Student: The target is a translation elongation factor-like protein from the Parcubacteria group.

Target sequence: MEKEIGKVVHYFDHVQAAVVALTADLKIGDTVKFVRHDEEVFHQKVESMQIEHKAVTEAKAGEETAIKVEHKVKQGTIVYKIEE

Starting minibinder: NNPVIPLTDEQIDTVWKAFEAAKKTGTYWDDIGEVDFDPKQKRLFVFLFVPGGEVFTALNVDESTTKAELKKLVRESEKKYQ

Co-folded model of the target and the binder:
Amino acid sequence: MEKEIGKVVHYFDHVQAAVVALTADLKIGDTVKFVRHDEEVFHQKVESMQIEHKAVTEAKAGEETAIKVEHKVKQGTIVYKIEE
Amino acid sequence: NNPVIPLTDEQIDTVWKAFEAAKKTGTYWDDIGEVDFDPKQKRLFVFLFVPGGEVFTALNVDESTTKAELKKLVRESEKKYQ
């Protein structure tokens, strides 16, 4: 089961981190899927997160979180949380 | 269509140098990881390595933001980490 939880608003290509504007809560250990034009780009476990000014283990809907990502993403990529 | 006007290289360099200057005056951050401008959002995204980890910040800027204003925004961002 997959739930849309946000959208990529920026990608830091040198440090390989995506800034995601959240519409639902996200935490370390969640598995997320990045989707563009209805096609999966990839999925990964969330292993590091920052909100503005601090590292966190959980970010809430309405916040922007930077997540280290395994692959390049484009602004506008839709992010889903994969739930069991 | 609203035209999307990027920050100049000089404005970006000003931000970079302002963060470098903040480093010289204190222990605000260990290193700049990346500075990227998105003209559509009018946001300058900065990824920083700090004591104890990593953080990011975003500054609200556009093509009309002066060098003095950019330096002020960087100084204000520095205060939030202290």

Every structure and every effect on binding here is a computer prediction, not a measurement.

How does the binder mutant Phe45Tyr/Phe47Leu fare?

Tutor: It is predicted to bind better and becomes the working design. Tyr45 keeps a ring against target His10 and Phe12 while adding a hydrogen bond to target Glu64. The smaller Leu47 still covers target Phe12 and Val15 but no longer reaches Lys68. Either swap could account for the gain.

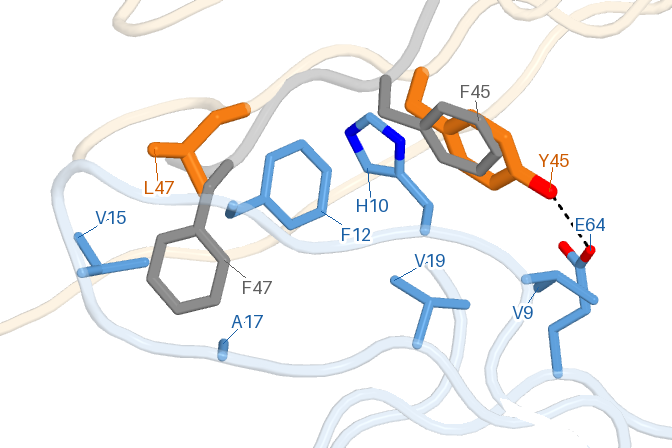
Phe45Tyr/Phe47Leu, with old side chains gray, new ones orange, and target residues including His10, Phe12, Val15 and Glu64 blue. The close-ups each come from a single predicted structure, whose polar contacts are dashed; the text goes by what most predictions agree on, which may be fewer bonds.

Student: What about Val55Tyr?

Tutor: Predicted binding is far worse. Val55, on the binder's fourth strand, rests against target His53. With tyrosine there, the binder cannot be placed reliably, so crowding by the larger ring is only a guess.

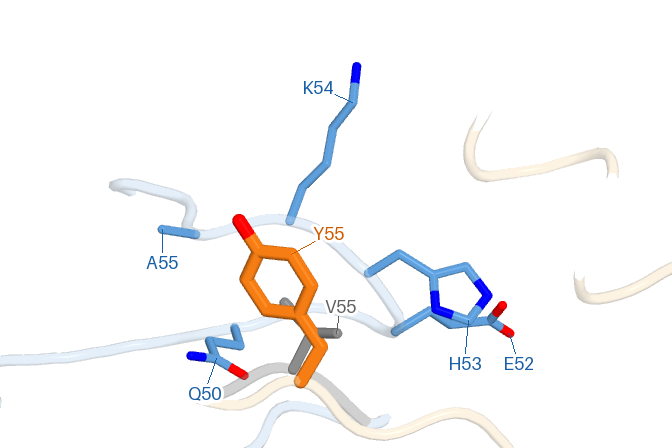
Val55Tyr beside target Glu52, His53 and Lys54.

Student: And Tyr45Ile/Glu78Tyr?

Tutor: This mutant is also predicted to bind far worse. Binder Tyr45 touches target His10, Phe12 and Glu64, whereas Glu78, on the binder's second helix, only grazes target His53. Losing the ring at 45 is a plausible cause, but the swaps come together and yield no trustworthy structure.

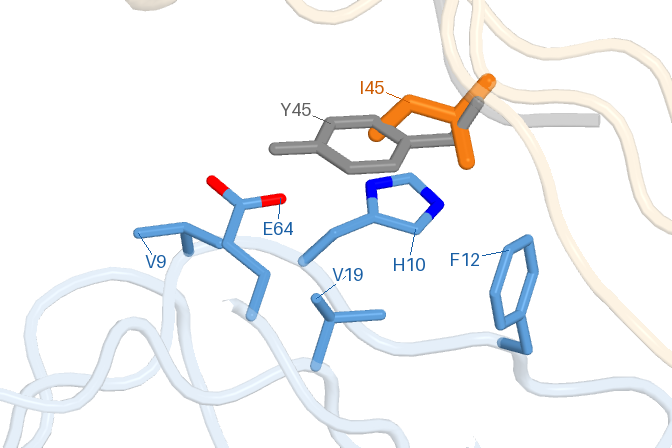
Tyr45Ile with target His10, Phe12 and Glu64.

Student: What does Thr57Phe do?

Tutor: It makes predicted binding much worse. Binder Thr57 hydrogen-bonds to target Glu52 and His53, while phenylalanine can only lean on them. Binder Tyr28 also loses hold of that histidine, so the cost may depend on this design's surroundings as well as on the missing hydroxyl.

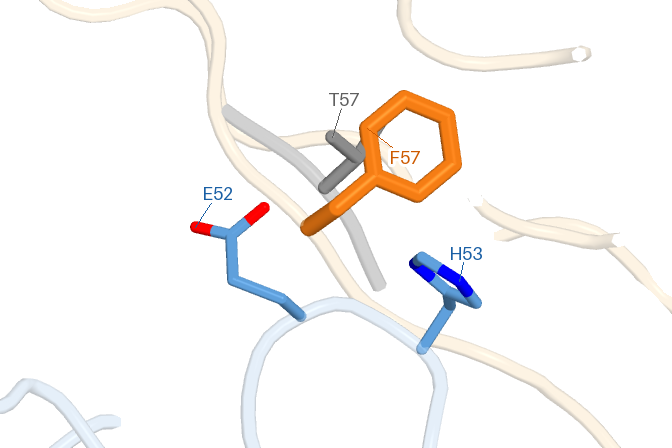
Thr57Phe next to target Glu52 and His53.

Student: How about Tyr81Gln?

Tutor: It is predicted to bind far better and is the new working design. On the binder's second helix, Tyr81 touches target Glu52 and His53 and hydrogen-bonds to the former; Gln81 merely touches Glu52. However, binder Ile5 gains a backbone-to-backbone hydrogen bond with target His53, and binder Trp29 meets target His14. Removing the bulky ring may let the binder settle differently.

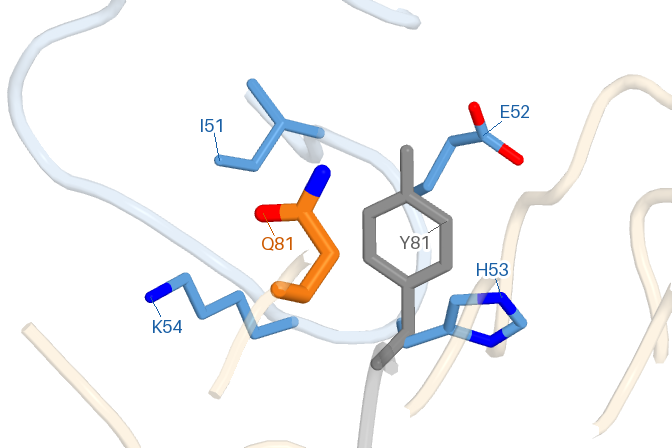
Tyr81Gln near target Glu52 and His53, with the old binder laid onto the new pose.

Student: What happens with Trp29Tyr/Tyr45Phe?

Tutor: Predicted binding is better, and both swaps join the working design. On the binder's first strand, Tyr29 gives up tryptophan's hydrogen bond to target His14 but touches both His14 and Val15. Phe45 covers target His10, Phe12 and Val19 just as tyrosine does, suggesting that the hydroxyl is dispensable. Neither swap can be credited alone.

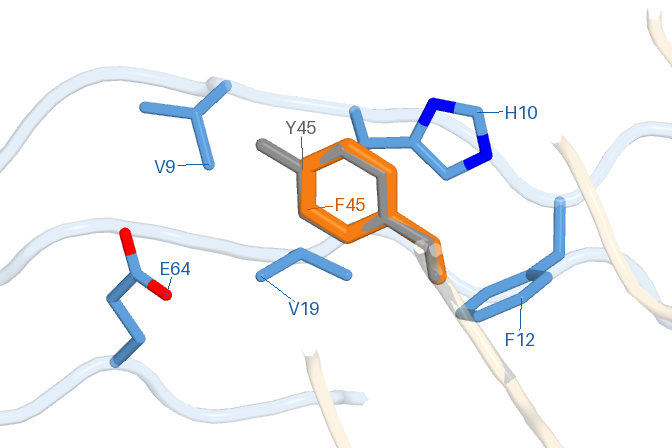
Tyr45Phe facing target His10, Phe12 and Val19.

Student: And Glu34Phe/Gln81Arg?

Tutor: That pair is predicted to bind far worse. Glu34, on the binder's second strand, hydrogen-bonds to the backbone of the target loop at Asp13, His14 and Val15. Phenylalanine lies against the loop but cannot make those bonds. This loss probably outweighs the new salt bridge from Arg81 to target Glu52.

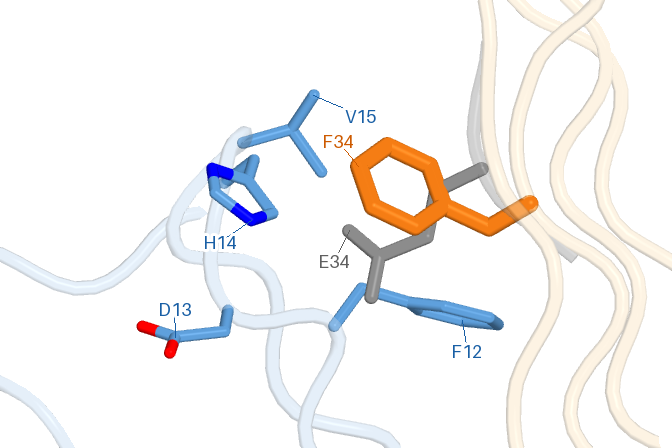
Glu34Phe at target Phe12, Asp13, His14 and Val15.

Student: How does Leu47Phe/Thr57Phe compare?

Tutor: It is predicted to bind about as well, so the working design stays. Phe47 extends beyond target Phe12 and Val15 to Ala17, Gln50, Ala66 and Lys68, while Phe57 again forfeits threonine's hydrogen bonds. The broader packing may offset that loss, or position 57 may now be more tolerant.

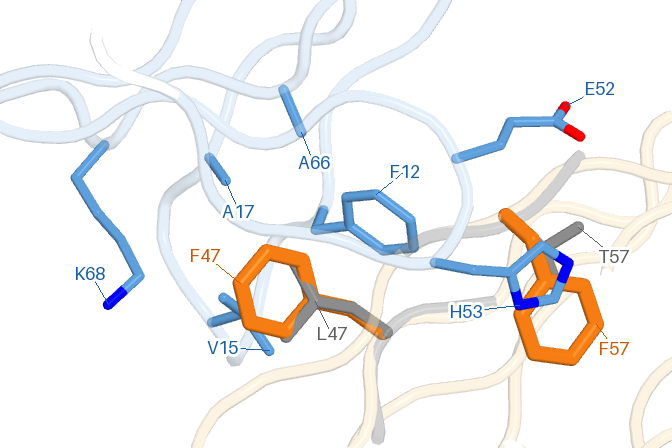
Leu47Phe/Thr57Phe with target Phe12, Val15, Glu52, His53 and Lys68.

Student: What about Glu34Gln/Leu47Phe?

Tutor: Predicted binding is essentially unchanged. Gln34 keeps hydrogen bonds to the backbone of target His14 and Val15 and also bonds to Asp13, while Phe47 again spreads further than leucine. This suggests that hydrogen bonding matters more than charge at 34, although Phe47 could mask a cost.

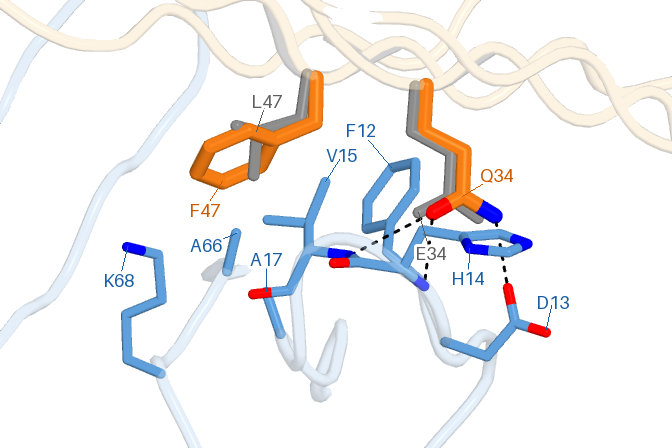
Glu34Gln/Leu47Phe near target Phe12, Asp13, His14 and Val15.

Student: What comes of Ala58Arg?

Tutor: The mutant is predicted to bind worse. Position 58, on the binder's fourth strand, keeps its backbone hydrogen bond to target Glu52, and arginine adds salt bridges to Glu52 and Glu64. Binder Phe56 loses contact with Glu52, but overall the contacts do not explain the decline.

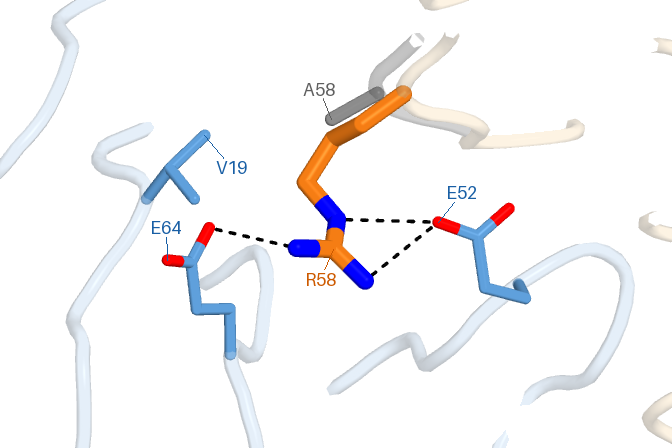
Ala58Arg among target Val19, Glu52 and Glu64.

Student: And Asn2Gly/Thr57Phe?

Tutor: There is no real change in predicted binding. In the binder's opening loop, Gly2 bonds to the backbone of target Ala55, as Asn2 does. Phe57 loses its hydrogen bonds to target Glu52 and His53, while binder Asn1 picks up contacts with the target's own Val56 and Thr57, which might compensate.

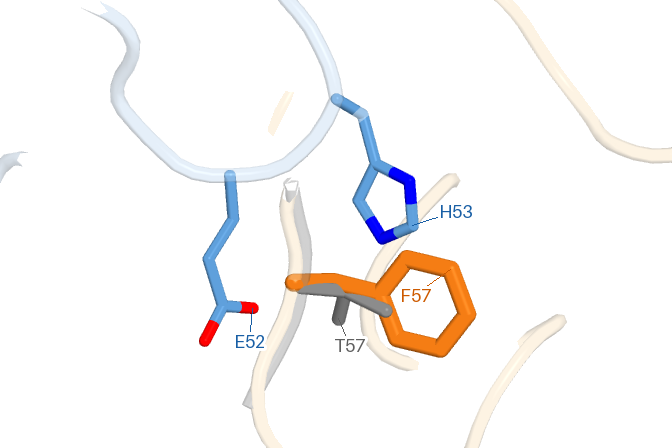
Thr57Phe alongside target Glu52 and His53.

Student: What does Pro3Gln/Ile5Tyr do?

Tutor: It leaves predicted binding about level. Either residue at binder position 3 only brushes target His53 and Lys54. Tyr5 hydrogen-bonds to that histidine through its backbone, just like Ile5, which probably explains why the side chain makes little difference.

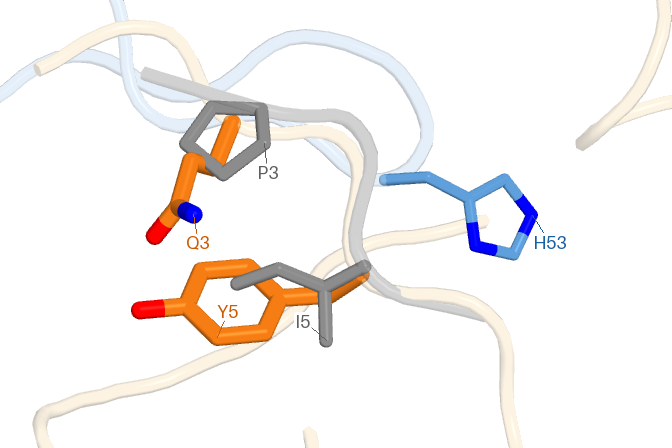
Pro3Gln/Ile5Tyr near target His53.

Student: How about Phe45Thr/Val55Asn?

Tutor: Binding is predicted to be far worse. Thr45 hydrogen-bonds to target His10 but loses the ring's contact with Val19. Asn55 bonds to target His53, which valine hardly reaches. The new polar bonds seem a poor trade for hydrophobic packing, though either swap could be responsible.

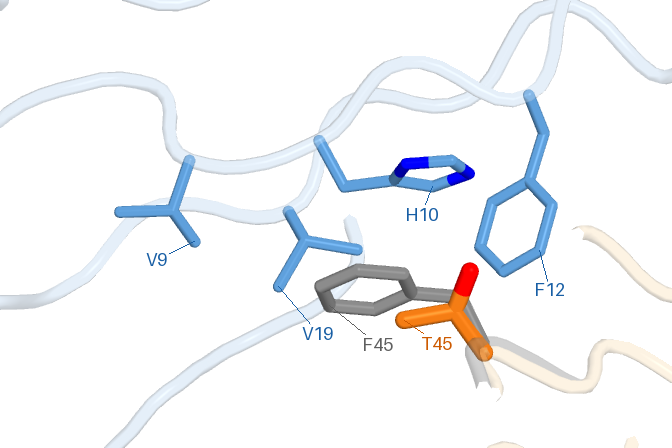
Phe45Thr opposite target His10, Phe12 and Val19.

Student: And Glu34Phe/Val46Tyr?

Tutor: This one is predicted to bind much worse too. Phe34 again gives up the bonds to the target loop's backbone, while binder position 46 scarcely meets target Phe12 before or after. Two poor mutants now share Glu34Phe, which casts suspicion on it without isolating it.

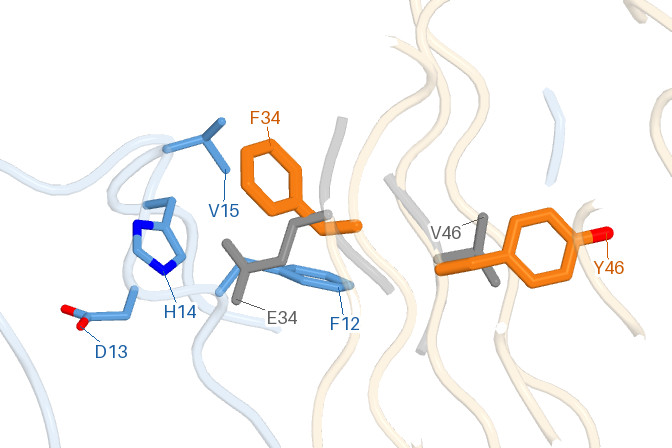
Glu34Phe/Val46Tyr with target Phe12, Asp13, His14 and Val15.

Student: What happens with Asp36Asn/Leu47Gln?

Tutor: Predicted binding gets worse. Asn36 preserves aspartate's hydrogen bond to target His10. Gln47 still touches target Phe12 and Val15, but a polar amide probably suits those oily side chains less than leucine does. Binder Glu34 also loses its bond to the target's Val15 backbone, so the cause is uncertain.

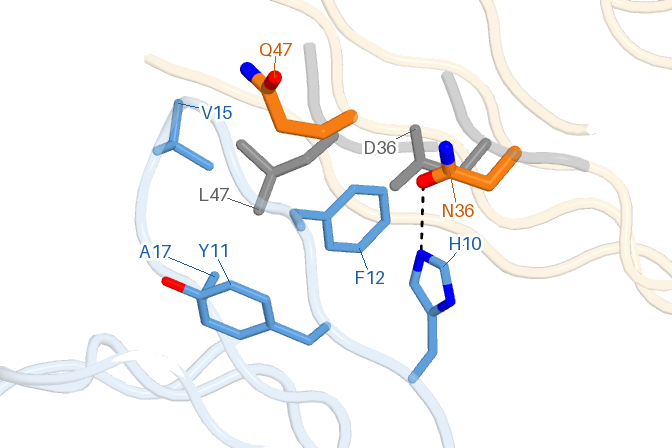
Asp36Asn/Leu47Gln beside target His10, Phe12 and Val15.

Student: How does Phe45Gln/Phe56Tyr fare?

Tutor: It is predicted to bind worse. Gln45 stays on target His10 and Phe12 but loses Val19. Tyr56 retains the backbone bond to target His53 and most of phenylalanine's packing, apart from target Gln50. The missing ring at 45 fits the earlier pattern, though the added hydroxyl at 56 may contribute.

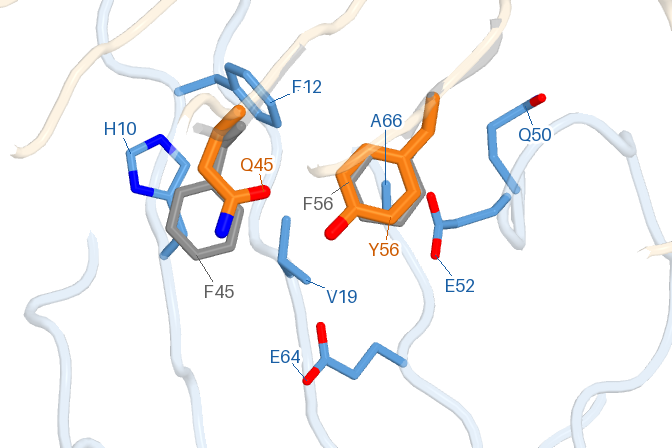
Phe45Gln/Phe56Tyr with target His10, Phe12, Val19 and Gln50.

Student: Which design comes out best overall?

Tutor: The working design carrying Trp29Tyr/Phe47Leu/Tyr81Gln, with position 45 back at phenylalanine. It is predicted to bind far better than the starting design, and its interface is modelled with confidence.

Its sequence is: NNPVIPLTDEQIDTVWKAFEAAKKTGTYYDDIGEVDFDPKQKRLFVLLFVPGGEVFTALNVDESTTKAELKKLVRESEKKQQ

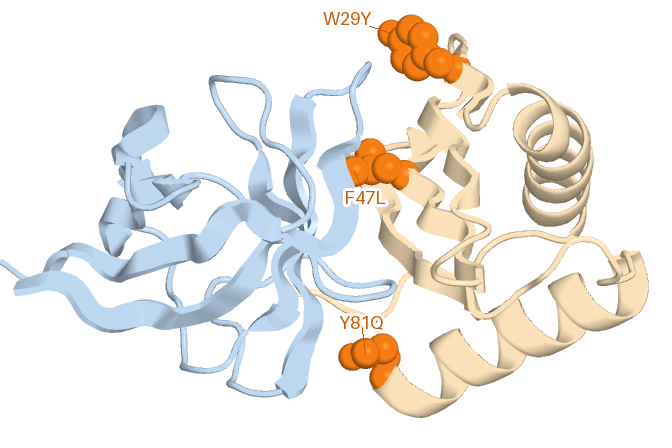
The whole final complex, with the target pale blue, the binder pale orange and side chains that differ from the start as orange spheres.

Student: So what does this target want from a binder?

Tutor: The predictions favor hydrophobic cover over target Phe12, Val15 and Val19. In the binder, that means an aromatic ring at 45, leucine or phenylalanine at 47, and the broadly packed Phe56, with Tyr29 alongside at target His14 and Val15.

Around that patch, they favor hydrogen bonds: glutamate or perhaps glutamine at binder 34 for the backbone of the target's His14 loop, binder Asp36 for target His10, and the backbones of binder 5 and 56 for target His53. Near target Glu52, threonine is the safer choice at binder 57, and glutamine does far better than tyrosine at 81.

They argue against tyrosine at binder 55 and arginine at 58, despite the latter's salt bridges. From paired swaps only, they also disfavor phenylalanine at 34, a non-aromatic residue at 45 and glutamine at 47.